Designing a minibinder against an anti-sigma factor antagonist

Our target is an anti-sigma factor antagonist from Acidobacteriota, possibly a single domain of the full protein. Its sequence is: MIHMEKSQDGHKITITLQGKVTFENTGEIREKMKEILREEGIKELILNMGEVSFIDSSGLGLLVSIKNTMIRKDGTFSMINLTDTVKKIMKQTGLDKYFGIN

We start from a helical minibinder of 80 residues: SLSKEERRKILFSRLDAALKILKTGTEDEKKKAVEALLDILAFARKVGDDDVAGYAQFLIEHVANLKDEDDIKRLEEILQ

The site is mostly helical. It takes in the target's stretch from S57 to N68, with F23 and R30 nearby, and a patch formed by Q92, T93, G94, L95 and Y98. The binder meets it with helices 1 and 3. Nothing here is measured in a laboratory; all structures and binding effects are computational predictions.

Each round makes replacements in the best design so far, which we call the reference. Replacements are always in the binder.

Round 1 is G54W/F58K, on helix 3. G54 only grazes the target's V64 and N68, while F58 rests against its T93, L95 and Y98. The variant comes out far behind in the prediction, with no reliable bound structure. Tryptophan may be too bulky, or lysine too polar for a largely hydrophobic patch; we cannot separate the two.

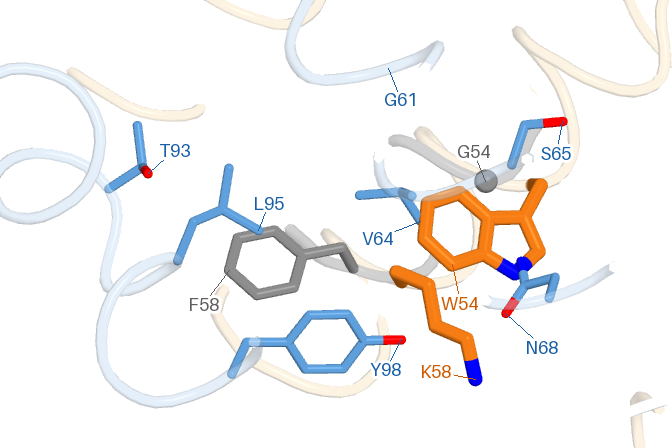
G54W/F58K laid onto the earlier design's pose near target V64, N68, L95 and Y98, with old side chains gray, new ones orange and target residues blue. In every panel, a dashed line is a polar contact in that particular model; the description keeps to bonds found in a majority of the models.

Round 2 moves to helix 1 with K9R/F12I. K9 lies against the target's F23, and F12 covers its S57, S58 and G61. This pair is expected to reduce affinity sharply. R9 still meets F23, but I12 misses G61, and the binder's Y55 loses the target's L60. Glycine leaves an open spot on a helix, which a flat ring probably covers better than a short, branched side chain.

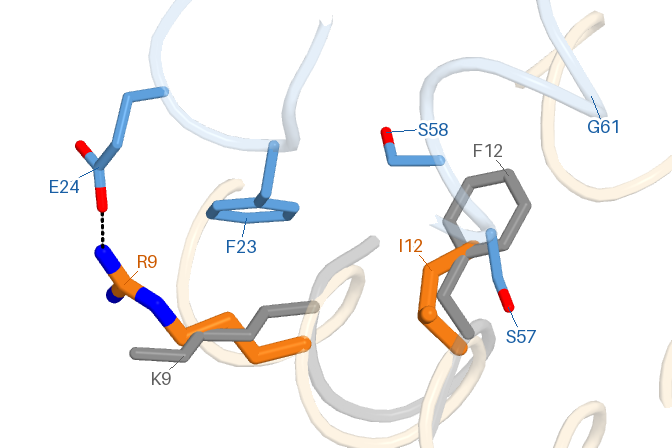
K9R/F12I beside target F23, S57, S58 and G61.

In round 3, F12M/F58M exchanges the ring over the target's G61 and the ring against its L95 and Y98. The result falls far behind in the prediction, and no convincing complex emerges. Methionine is hydrophobic but flexible, so a rigid, flat surface may matter at one or both positions.

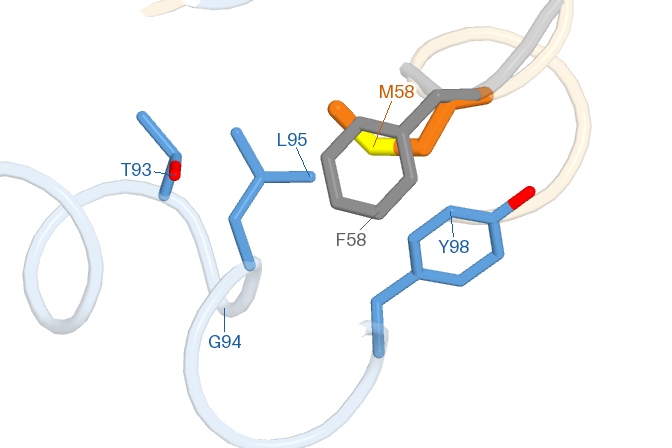
F58M laid onto the earlier design's pose, near target T93, L95 and Y98.

Round 4 tries Y55F/F58L. Y55 sits on the target's S57, L60 and G61, and F58 on the patch around its L95. A large drop in affinity is expected. With no dependable structure to inspect, the cause could be the missing hydroxyl at 55, the missing ring at 58, or both.

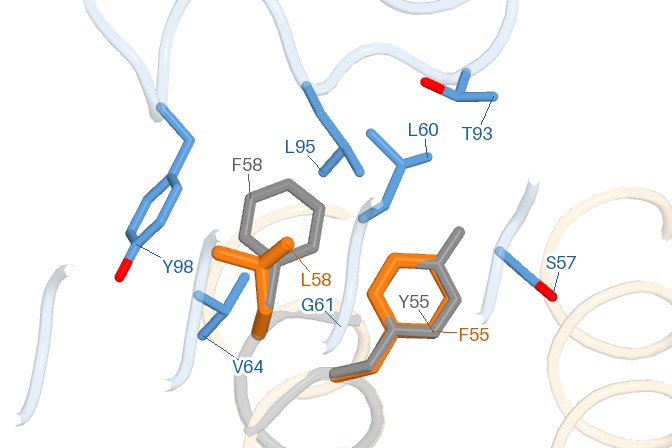
Y55F/F58L with target S57, L60, G61, L95 and Y98.

Round 5 combines K9R, at the contact with the target's F23, and F58Y, at the contact with its T93, L95 and Y98. The variant comes out ahead in the prediction and becomes the reference. R9 stays on F23. Y58 keeps the ring's packing and adds hydrogen bonding to the backbone of T93, G94 and L95. Exposed backbone in a loop offers natural partners for a hydroxyl, making this the likelier source of the gain, although neither replacement is tested alone.

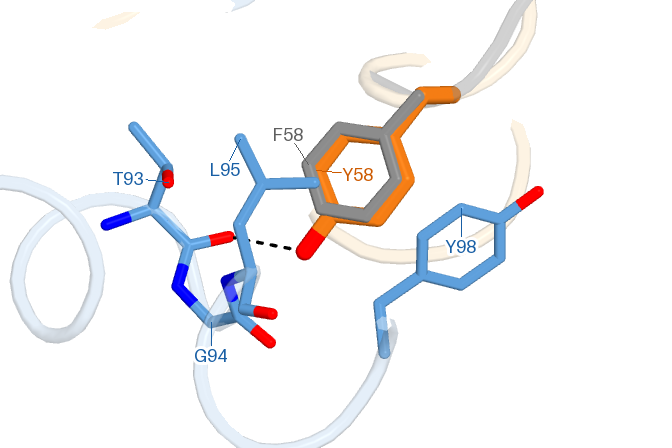
F58Y beside target T93, G94, L95 and Y98.

For round 6 we have Y55Q/H62Y. In the new reference, Y55 touches the target's G61 and H62 its Y98. The pair is expected to reduce affinity greatly, and the binder cannot be placed with confidence. Glutamine may cover the helix poorly, or the larger ring at 62 may crowd Y98.

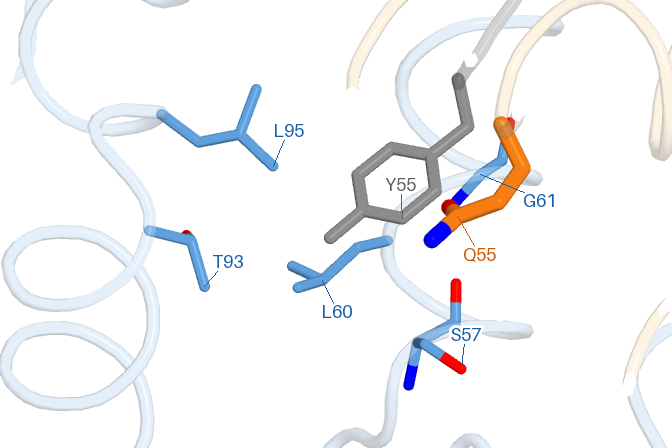
Y55Q near target S57, L60 and G61.

Round 7 is F12Y/D51N. F12 lies over the target's S57, S58 and G61. D51, on helix 3, forms a salt bridge with its R30, touches G61 and L62, and hydrogen bonds to S65. In the prediction, this design lands far behind. Y12 gains F23 but loses G61, and neutral N51 keeps everything except the salt bridge. The binder's R8 also moves away from R30, but easing that repulsion apparently cannot make up for the losses.

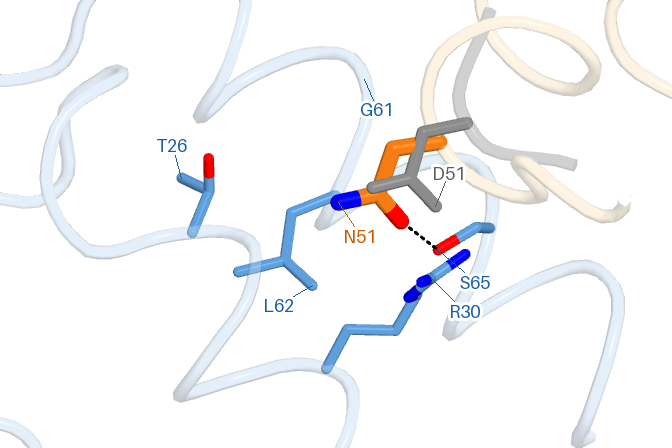
D51N with target R30, G61, L62 and S65.

Round 8 makes a single replacement, L41V, in helix 2, where the leucine has no lasting contact with the target. It is expected to enhance affinity, and we carry it forward. Valine makes no lasting contact either, so the interface does not explain the gain. A subtle shift in the binder's own packing is one possibility.

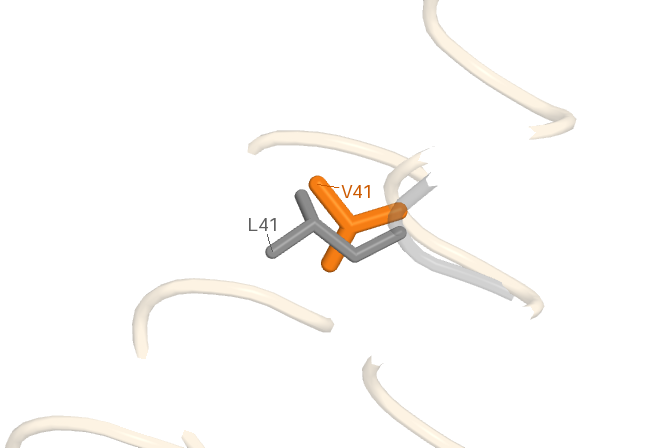
L41V, with no target residue close enough to be drawn.

Round 9 brings Y55S/Y58H. Y55 now rests on the target's L60 and G61, and Y58 supplies both packing and backbone hydrogen bonds around its L95. The variant finishes far behind in the prediction, without a trustworthy complex. Both new side chains are smaller, so they probably leave hydrophobic surface uncovered, and histidine may fall short of the backbone that tyrosine reaches.

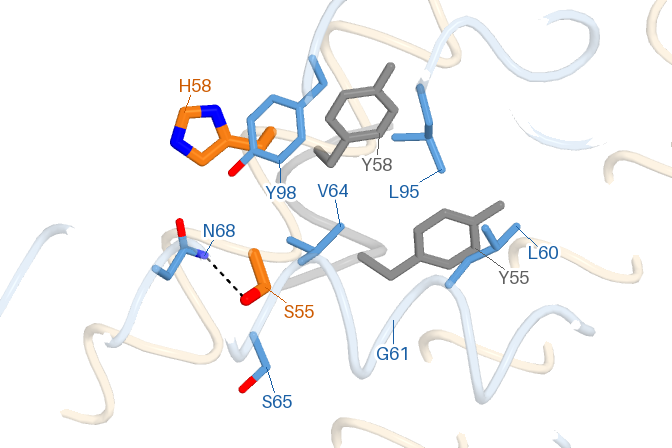
Y55S/Y58H near target L60, G61, L95 and Y98.

In round 10, the replacements are R8Y/V63L. R8, on helix 1, touches the target's F23 and sits near its likewise positive R30; V63, on helix 3, just brushes its T93. Together they are expected to reduce affinity. Yet Y8 packs against F23 and S58 and hydrogen bonds to T26 and R30, while L63 settles onto T93. These contacts do not explain the loss, and they warn us that a busier interface need not be favored.

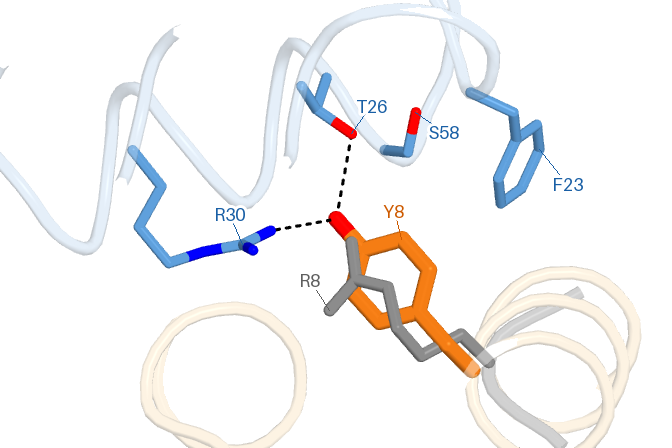
R8Y among target F23, T26, R30 and S58.

Round 11 tests D71A in helix 4, where the aspartate makes no steady contact with the target. It comes out behind in the prediction. Alanine makes none either, so any cause is presumably indirect, perhaps the loss of a negative charge that helps stabilize the start of this helix.

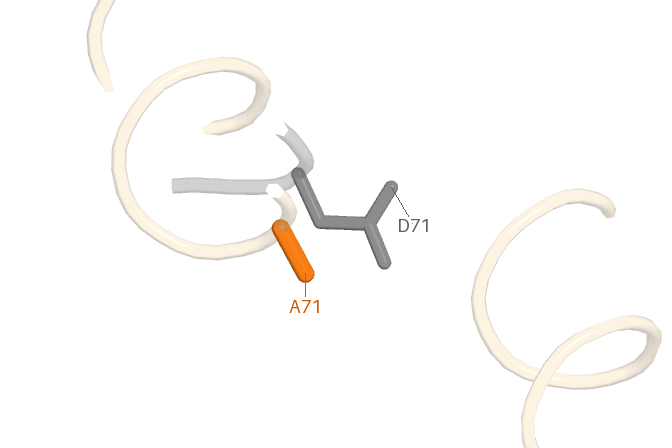
D71A, with no target residue near enough to show.

Round 12 pairs K23P with D51E. The binder's K23, on helix 1, hydrogen bonds to the backbone of the target's Q92, and D51 engages its R30, G61, L62 and S65. We see an expected reduction in affinity. P23 loses touch with the target, and proline may also distort the helix. E51 preserves the salt bridge but now packs against S65 without the hydrogen bond. Either change could be responsible.

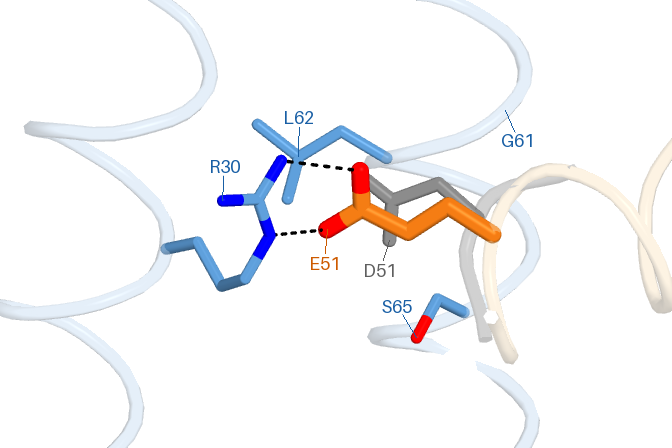
D51E beside target R30, G61, L62 and S65.

Round 13 is F12L/L19A, both on helix 1. F12 spans the target's S57, S58 and G61, and L19 leans on its T93. The prediction puts this variant behind the reference. L12 touches F23 and S58 but leaves S57 and G61, while A19 hardly reaches T93. Thinner packing at both places is a plausible reason.

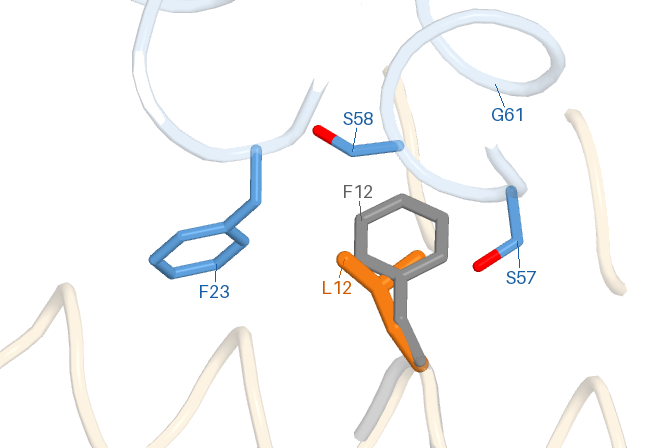
F12L with target F23, S57, S58 and G61.

With round 14 we try K23E/V63L, changing the hydrogen bond donor to the target's Q92 and the valine that skims its T93. This is expected to reduce affinity. E23 only grazes Q92, L63 packs against T93, and the binder's R8 again moves away from the target's R30. A carboxylate cannot donate a hydrogen bond to a backbone carbonyl, which may explain the loss. But V63L has now appeared in both this setback and that of round 10, so it may share the blame.

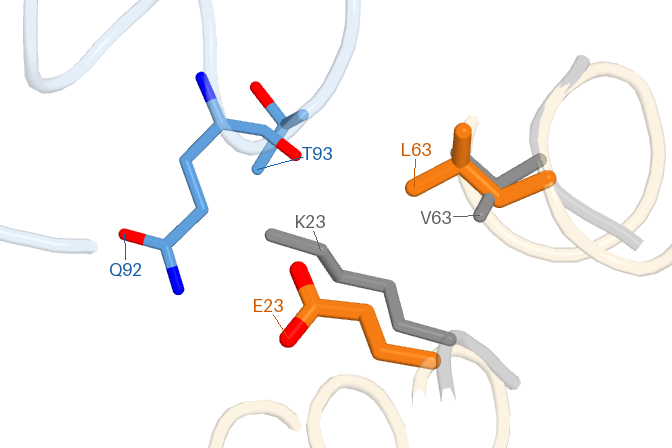
K23E/V63L beside target Q92 and T93.

Round 15 makes R8S/G54A. R8 lies on the target's F23, close to the positive R30, and G54 barely reaches its V64 and N68. The variant comes out ahead in the prediction and takes over as the reference. S8 only brushes F23 and removes the like charge, while A54 packs against V64 and S65. A methyl group may fill a small gap where tryptophan would be too large, and alanine also favors a helix more than glycine does. The credit belongs to the pair.

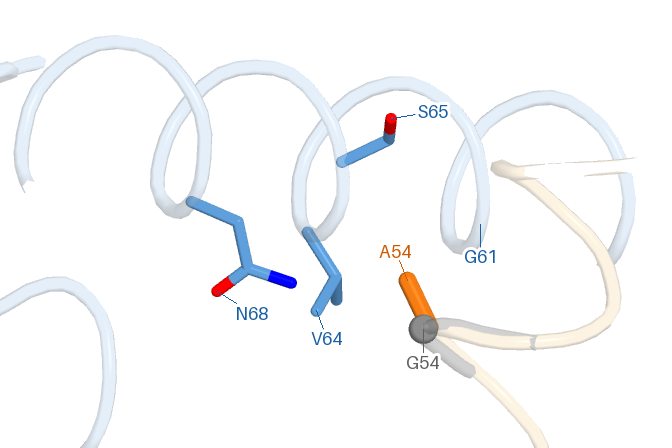
G54A near target G61, V64, S65 and N68.

Round 16 changes one residue, with D16L on helix 1, where the aspartate hydrogen bonds to the target's S57. It is expected to reduce affinity severely, and no credible bound structure remains. Because this replacement stands alone, we can assign the effect to it. Leucine offers the serine hydroxyl no partner, and that polar contact probably helps hold helix 1 in position.

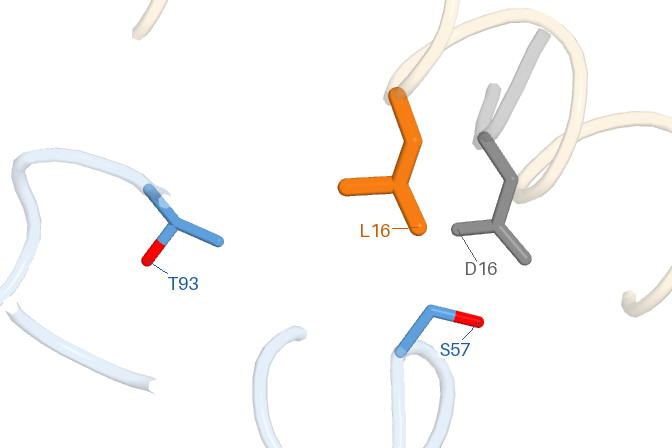
D16L near target S57 and T93.

Round 17 applies F12Y/D51N to the updated reference. Here F12 covers the target's S57, S58 and G61, and D51 pairs with its R30 while touching G61 and L62. The variant comes out behind in the prediction, though less so than in round 7. Y12 again trades G61 for F23. N51 gains a hydrogen bond to S65 but gives up the salt bridge. The recurring losses suggest that the G61 contact, the charge pair or both matter.

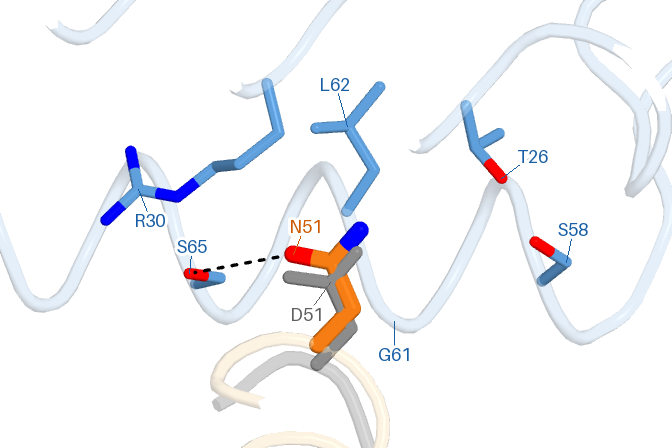
D51N with target R30, G61, L62 and S65.

The best design overall is therefore the reference from round 15, carrying R8S/K9R/L41V/G54A/F58Y. It comes out far ahead of the starting design in the prediction, with a confidently modelled interface. Its sequence is: SLSKEERSRILFSRLDAALKILKTGTEDEKKKAVEALLDIVAFARKVGDDDVAAYAQYLIEHVANLKDEDDIKRLEEILQ

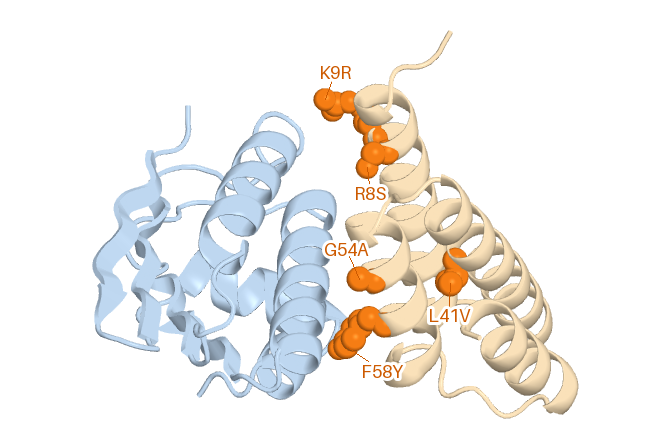
The whole final complex, with the target pale blue, the binder pale orange and the side chains that differ from the start as orange spheres.

So what does this target want? On the binder's helix 3, the predictions favor tyrosine at 58, packing against the target's L95 and Y98 while hydrogen bonding to nearby backbone. They favor keeping tyrosine at 55 over L60 and G61, aspartate at 51 opposite R30, and histidine at 62 against Y98, with a small alanine at 54 beside V64 and S65.

On helix 1, they favor phenylalanine at 12 over the target's G61, aspartate at 16 for S57, leucine at 19 on T93, and lysine at 23 for the backbone of Q92. Arginine at 9 and a small, neutral residue at 8 suit the edge near F23 and R30. Away from the interface, V41 and D71 are preferred for reasons the contacts do not reveal.

The predictions argue against swapping the central rings for aliphatic or small polar side chains, adding bulk at 54 or 63, neutralizing D51, or removing the hydrogen bonding groups at 16 and 23. Most of those lessons rest on paired replacements and remain inferences; the clearest single warning is against leucine at 16.